The target is a DUF6457 domain-containing protein from Actinomycetes, possibly just one domain of it. Its site is a helical surface and a neighboring loop, and the binder is a nanobody.

Target: MTSDDWLARVAADLGVEPLAKTDDLLDLTREIAHSLERRFGPLTLFLLGQAVAAGGDRDVLVARLRAMLPAG

Starting nanobody: QVQLQESGGGLVQPGGSLRLSCAASGRTSGILSVSWFRQAPGKEREFVAVAFLDVGRTFYADSVQGRFTVSRDDAKNTVYLQMNSLKPEDTAVYYCAISLGFLPVLGKAYWGQGTQVTVSS

Predicted structure:
């Protein structure tokens, strides 16, 4: 198993859409780590995924999460 | 319920400017965010900008950062998208959308019908 295709294989196996614009998600986790704690990056993305699955627009939700971060 | 009316679209030369308006009517108290999206022919709808009215922060897609600015006139219940330095890539139908209450409120986004922007020489 190569790491290059990991996310695509996960999406196919779980029957969900492949992730688009993954750099945006990674940037969000870096902002969370700098403003709060690194461990909150993955946990926040999980909550984001729940909101997207419930019908939220991912770009708007990512912007909202960035807006919640403490001013630094 | 809320009704949205976009206006201000049109044909403009590269490098030009346009200002789009999104006028809200009906039950408009409690609007948390105003977003702009666009859709070019044959492409998926693309995020352009969002203004969060509760915290006064605005975020832009990388492709428009520095060229587009969201502003508002609370007395008219109107939000504007000022588009400067327009490029042919900005050609699309532009939509505004609003959310009432907290952003994660499911299925409670109201959309306008869109206004065409064409950037062409």
């Amino acid at each position: 198993m190569t790491s290059d295709d990991w996310l695509a294989r996960v999406a196919a196996d779980l029957g969900v859409e492949p992730l688009a614009k993954t750099d945006d998600l990674l940037d969000l986790t870096r902002e969370i780590a700098h403003s709060l704690e690194r461990r909150f990056g993955p946990l926040t993305l999980f909550l984001l995924g729940q909101a997207v699955a419930a019908g939220g627009d991912r770009d708007v939700l990512v912007a909202r999460l960035r807006a919640m971060l403490p001013a630094g | 319920q809320v009704q949205l009316q976009e206006s201000g679209g049109g044909l403009v030369q590269p490098g030009g400017s346009l200002r789009l308006s999104c006028a809200a009517s009906g039950r408009t108290s409690g609007i948390l965010s105003v977003s702009w999206f666009r859709q070019a022919p044959g492409k998926e709808r693309e995020f352009v900008a969002v203004a969060f009215l509760d915290v006064g922060r605005t975020f832009y897609a990388d492709s428009v950062q520095g060229r587009f600015t969201v502003s508002r006139d609370d007395a008219k219940n109107t939000v504007y998208l000022q588009m400067n330095s327009l490029k042919p890539e900005d050609t699309a139908v532009y939509y505004c959308a609003i959310s009432l209450g907290f952003l994660p409120v499911l299925g409670k986004a109201y959309w306008g019908q869109g206004t065409q922007v064409t950037v062409s020489s």

Numbering runs sequentially along each chain. Every structure and binding effect here is computed, not measured.

At the start, binder Phe37 packs against target Asp57 and Val60, and Phe47 against Asp59 and Val60. From the binder's CDR2, Phe52 and Phe59 cover target Ala63 and Ala67, Asp54 forms a salt bridge with target Arg64, and Arg57 hydrogen-bonds to the backbone of Arg66 and Ala67. Every swap is in the binder and is judged against the baseline, the best design so far.

## Round 1

Is binding preserved with Ser35Asn and Phe59Trp?

Prediction: No, it's reduced. Ser35 in CDR1 grazes target Val60, while Phe59 lies against Ala63, Arg66 and Ala67. Both replacements are larger and may crowd the helix, but the variant cannot be placed reliably.

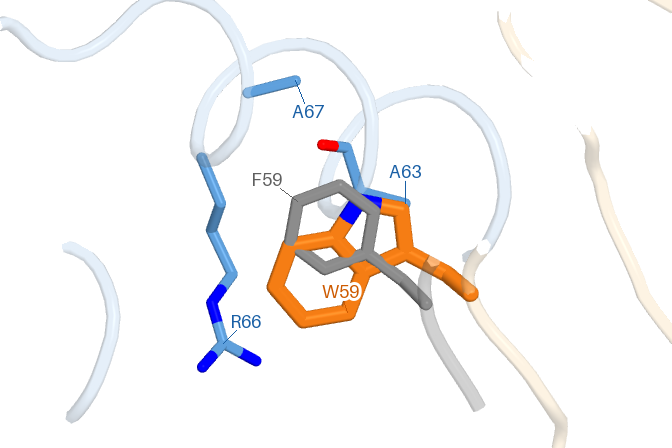
Phe59Trp beside target Ala63, Arg66 and Ala67, with the old side chain gray, the new one orange and the target blue. Only one of the repeated predictions is pictured each time, with dashes for its possible hydrogen bonds; the text follows the consensus of the predictions, so the two can differ.

## Round 2

Which way does affinity move with Phe52Ile and Leu103Ile?

Prediction: Downward, with no dependable pose. Phe52 covers target Ala63, Arg64 and Ala67, whereas Leu103 in CDR3 has no steady contact. Losing the flat ring is a plausible cause, though unproven.

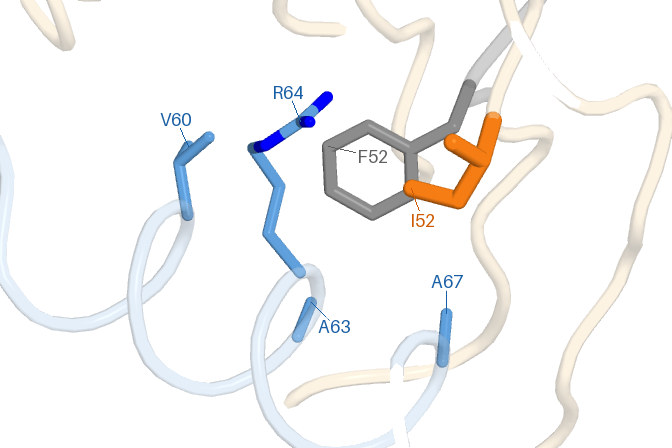
Phe52Ile with target Val60, Ala63, Arg64 and Ala67.

## Round 3

Do Val105Gly and Lys108Leu weaken or strengthen the association?

Prediction: They strengthen it, and both enter the baseline. Neither CDR3 position had a steady contact. Now Gly105 brushes target Ala51, Ala54, Gly56 and Leu61, and Leu108 brushes Asp57. Binder Leu32 and Leu106 also settle against target Arg64, suggesting that the loops fit more closely.

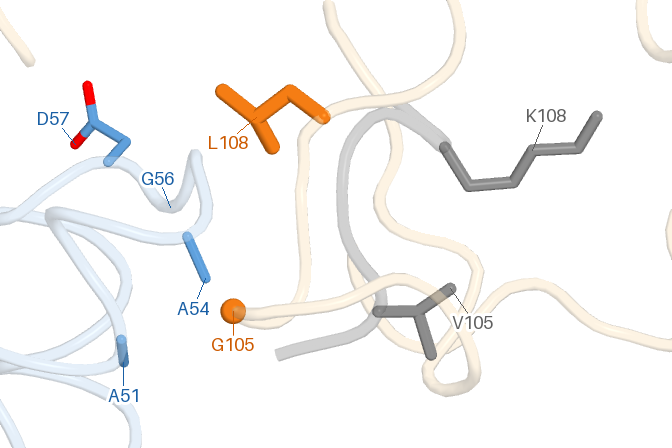
Val105Gly and Lys108Leu near target Ala51, Ala54, Gly56 and Asp57, with the old binder laid onto the new pose.

## Round 4

What's the verdict on Phe52Trp and Gly105Trp?

Prediction: Unfavorable, with much weaker binding. Phe52 fits against target Val60, Ala63, Arg64 and Ala67, and Gly105 skims Ala51 and its neighbors. No convincing pose emerges, perhaps because one or both tryptophans lack room.

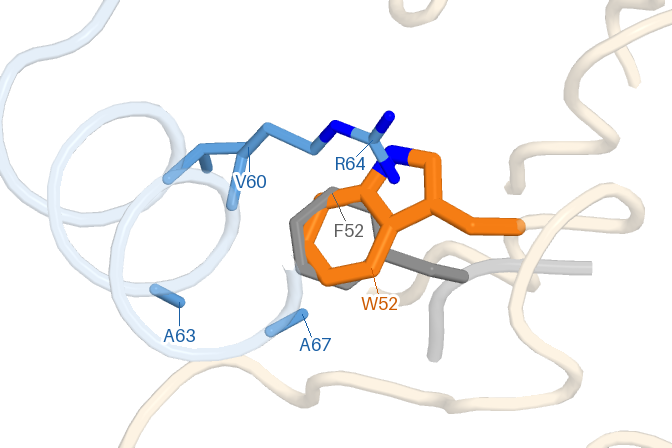
Phe52Trp with target Val60, Ala63, Arg64 and Ala67.

## Round 5

Do Gly105His and Leu108His help or harm binding?

Prediction: They harm it. His108 trades a light touch on target Asp57 for packing on Val60, but His105 only grazes Ala54 and Gly55, and binder Leu32 leaves target Arg64. The rings may unsettle the surrounding fit.

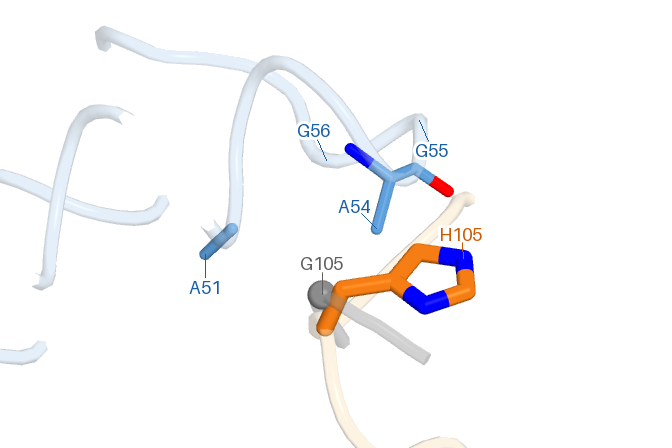
Gly105His with target Ala51, Ala54, Gly55 and Gly56.

## Round 6

Would Leu32Gln with Phe52Arg mature affinity?

Prediction: No, affinity erodes, and the pose shifts. Gln32 hydrogen-bonds to target Arg64 where leucine packed, but Arg52 only skims Arg64, Ala67 and Met68. A positive charge probably suits this alanine- and arginine-lined patch less well than phenylalanine.

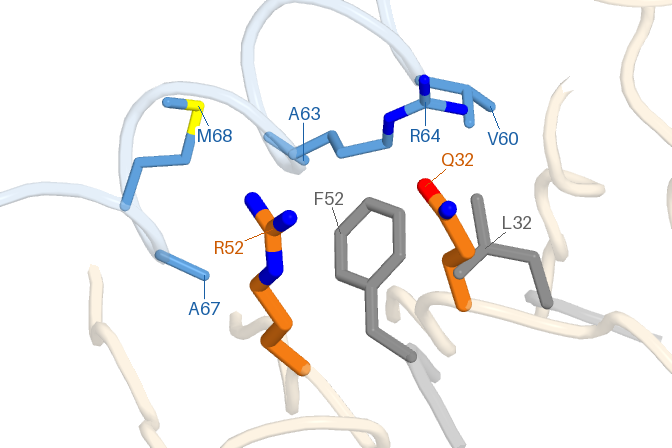
Phe52Arg and Leu32Gln with target Val60, Ala63, Arg64, Ala67 and Met68.

## Round 7

Does binding survive Phe52Ile and Gly107Leu intact?

Prediction: No, it drops. Ile52 keeps target Ala63, Arg64 and Ala67 but loses Val60, while Leu107 firms up a faint contact with Gly55. Binder Val55 gains target Ala67 and Leu108 gains Val60. Apparently that cannot offset the losses, which include Leu32's packing on Arg64 and Arg57's hydrogen bond to Ala67.

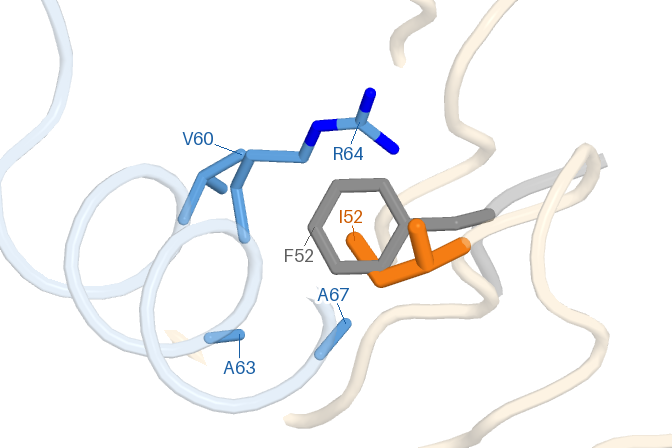
Phe52Ile against target Val60, Ala63, Arg64 and Ala67.

## Round 8

Where does affinity go with Ser99Thr and Gly107Arg?

Prediction: Upward, and both swaps are kept. Thr99 in CDR3 just reaches target Val60, where serine had no steady contact. Arg107 packs against target Gly55, which glycine only brushed. A long side chain may lie well along this exposed backbone, though either swap could supply the gain.

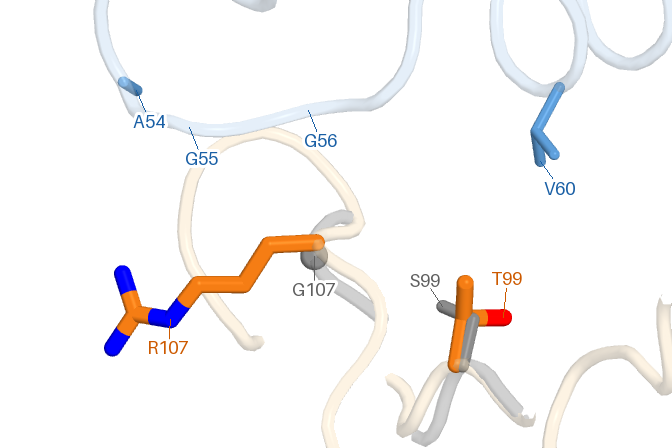
Gly107Arg and Ser99Thr with target Ala54, Gly55, Gly56 and Val60.

## Round 9

Is the association weaker or stronger with Leu106Ile and Arg107Tyr?

Prediction: Far weaker. Leu106 packs against target Leu61 and Arg64, but isoleucine holds neither, perhaps because it branches closer to the backbone. Tyr107 barely reaches target Gly55, and binder Asp62 approaches the like-charged target Asp24.

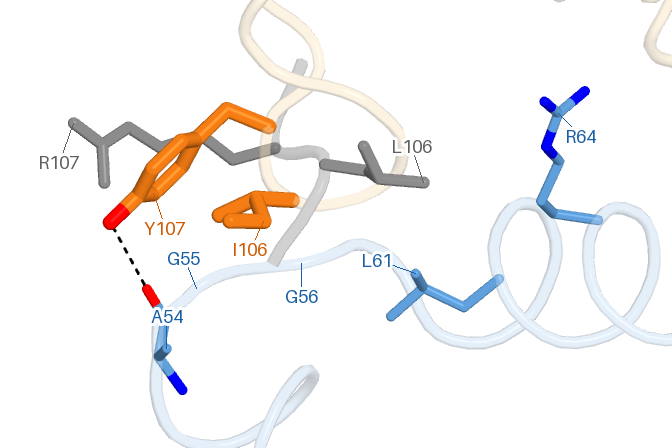
Arg107Tyr and Leu106Ile with target Ala54, Gly55, Gly56, Leu61 and Arg64.

## Round 10

What's the verdict on Ser35Asp and Leu106Phe?

Prediction: Unfavorable, with weaker binding. The contacts explain little: Asp35 still grazes target Val60, and Phe106 still packs against Leu61 and Arg64. The cost may come from a charge beside nonpolar Val60, or from binder Asp62 again nearing target Asp24.

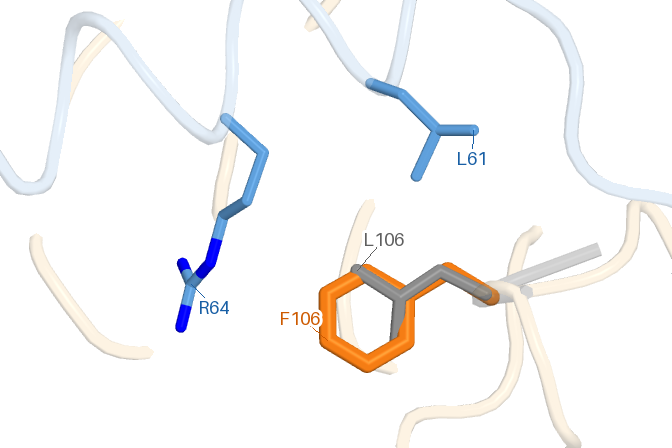
Leu106Phe with target Leu61 and Arg64.

## Round 11

Plainly, do Arg107Gly and Leu108Tyr help or harm?

Prediction: They harm binding greatly. Tyr108 keeps leucine's packing on target Asp57 and adds Val60, but Gly107 only brushes Gly55 and Gly56. Losing arginine's packing may matter, although an earlier baseline managed with glycine, so tyrosine may share the blame.

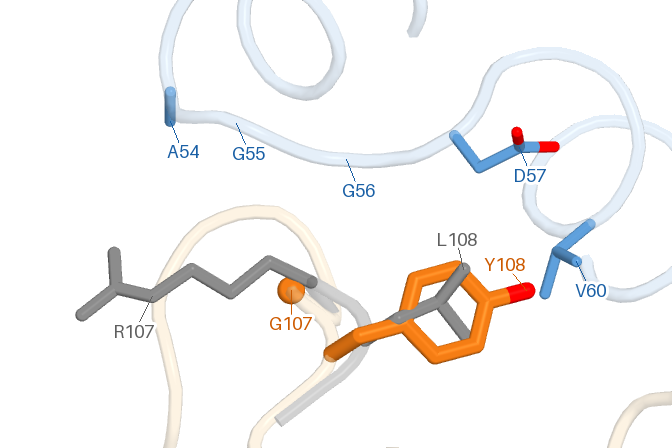
Arg107Gly and Leu108Tyr with target Ala54, Gly55, Gly56, Asp57 and Val60.

## Round 12

Are Gly101Lys and Leu103Ser affinity-maturing swaps?

Prediction: Yes, together they are, and both join the baseline. Neither CDR3 position touches the target steadily before or after, so contacts cannot explain this. More polar residues may favor a useful loop shape.

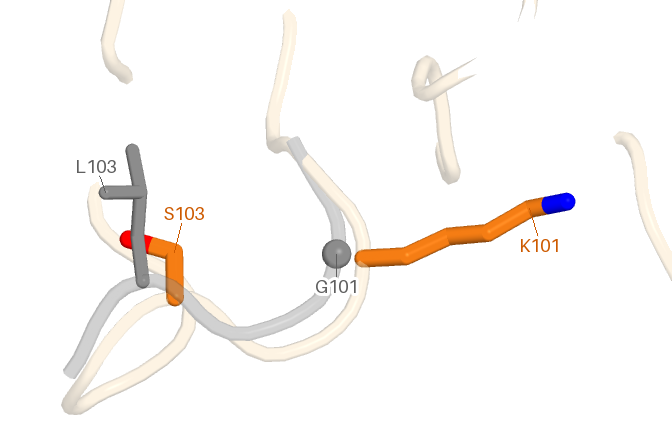
Gly101Lys and Leu103Ser, with no target residue close enough to draw.

## Round 13

Is binding preserved with Phe52Asp and Asp54Asn?

Prediction: No, it's sharply reduced, and the pose is uncertain. The swaps remove both the ring covering target Ala63, Arg64 and Ala67 and the charge paired with Arg64. An aspartate at the new position apparently cannot compensate.

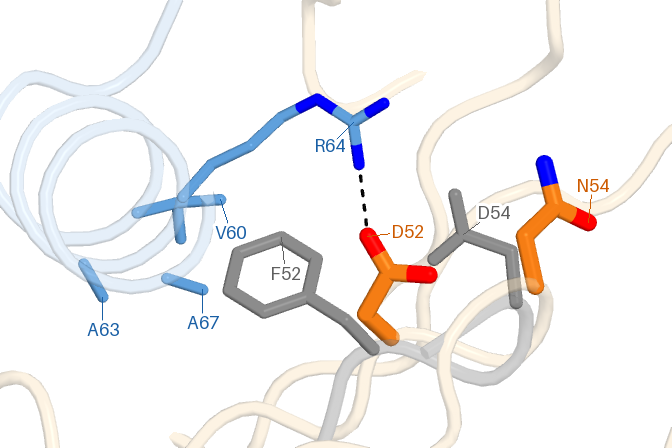
Phe52Asp and Asp54Asn with target Val60, Ala63, Arg64 and Ala67.

## Round 14

Which way does affinity move with Val50Met and Asp54Tyr?

Prediction: Steeply downward, with no reliable placement. Val50 in CDR2 lightly touches target Val60 and Ala63, where methionine may be too long. Tyrosine also cannot form Asp54's salt bridge with target Arg64.

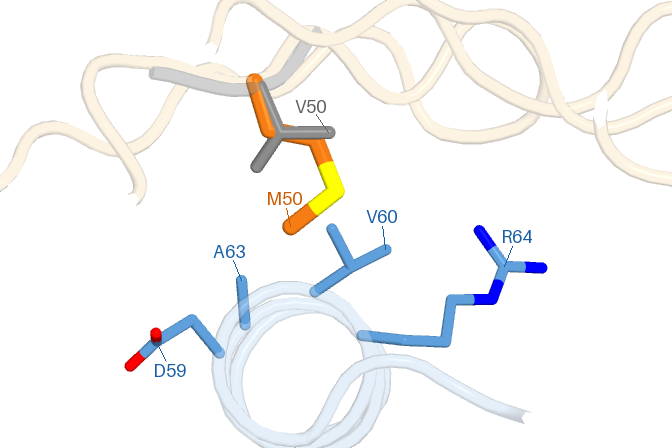
Val50Met near target Asp59, Val60, Ala63 and Arg64, with the variant laid onto the earlier pose.

## Round 15

Do Ser33Thr and Arg107Trp weaken or strengthen the association?

Prediction: They weaken it greatly, leaving the pose unresolved. Ser33 in CDR1 grazes target Val60, and Arg107 rests on Gly55. A rigid ring may follow that loop poorly, though threonine's extra methyl could also interfere.

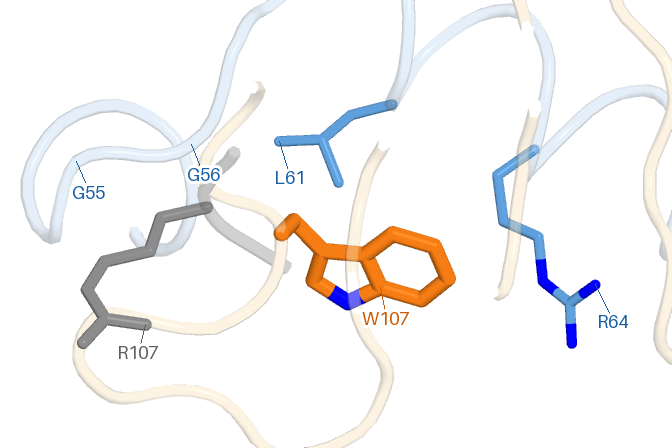
Arg107Trp with target Gly55, Gly56, Leu61 and Arg64.

## Round 16

What's the verdict on Phe52Tyr and Gly105Ser?

Prediction: Unfavorable, with much weaker binding and no trustworthy pose. The swaps add a hydroxyl to the ring facing target Ala63, Arg64 and Ala67, and a side chain where glycine skims Ala51 and Ala54. Either spot may be too snug for a polar addition.

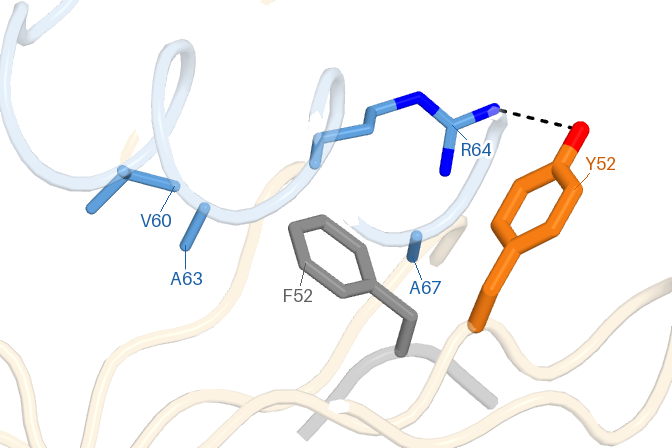
Phe52Tyr with target Val60, Ala63, Arg64 and Ala67.

## Round 17

Do Phe59Asp and Leu106Ser help or harm binding?

Prediction: They harm it greatly, and no clear pose emerges. Phe59 covers target Ala63, Arg66 and Ala67, while Leu106 meets Leu61. Small polar replacements probably give up both patches of hydrophobic packing.

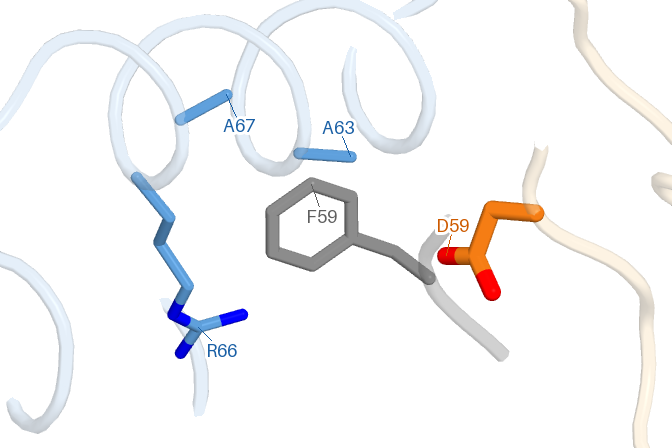
Phe59Asp with target Ala63, Arg66 and Ala67.

## What the target wants

The best design is the round 12 baseline, carrying Ser99Thr, Gly101Lys, Leu103Ser, Val105Gly, Gly107Arg and Lys108Leu, all in CDR3. It is predicted to bind far better than the start, with moderate confidence in its interface.

Final nanobody: QVQLQESGGGLVQPGGSLRLSCAASGRTSGILSVSWFRQAPGKEREFVAVAFLDVGRTFYADSVQGRFTVSRDDAKNTVYLQMNSLKPEDTAVYYCAITLKFSPGLRLAYWGQGTQVTVSS

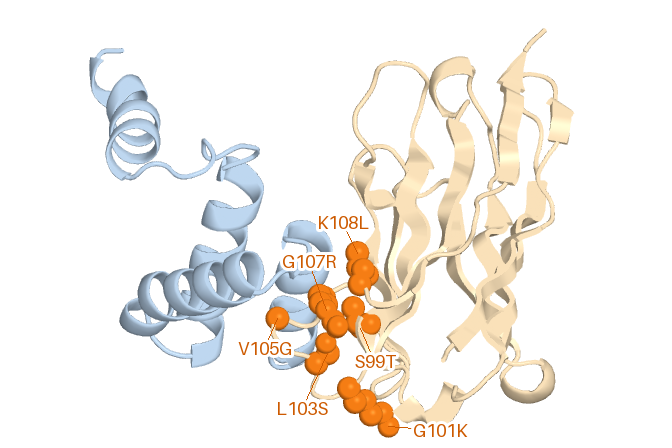
The final complex, with the target pale blue, the binder pale orange and the changed side chains as orange spheres.

Because swaps came in pairs, single-position preferences are inferences. The predictions favor binder phenylalanines at 52 and 59 over target Ala63 and Ala67, with Asp54 and Leu32 engaging target Arg64. Binder Phe37, Phe47 and the backbone-bonding Arg57 also carry the interface, though none was varied.

In CDR3, they favor tiny Gly105, hydrophobic Leu106 on target Leu61, long Arg107 along Gly55 and Leu108 against Asp57, with polar residues at 101 and 103. They disfavor replacing Phe52, removing Asp54's charge, enlarging Gly105, Ser33, Ser35 or Val50, and placing aromatic rings at 105 through 108.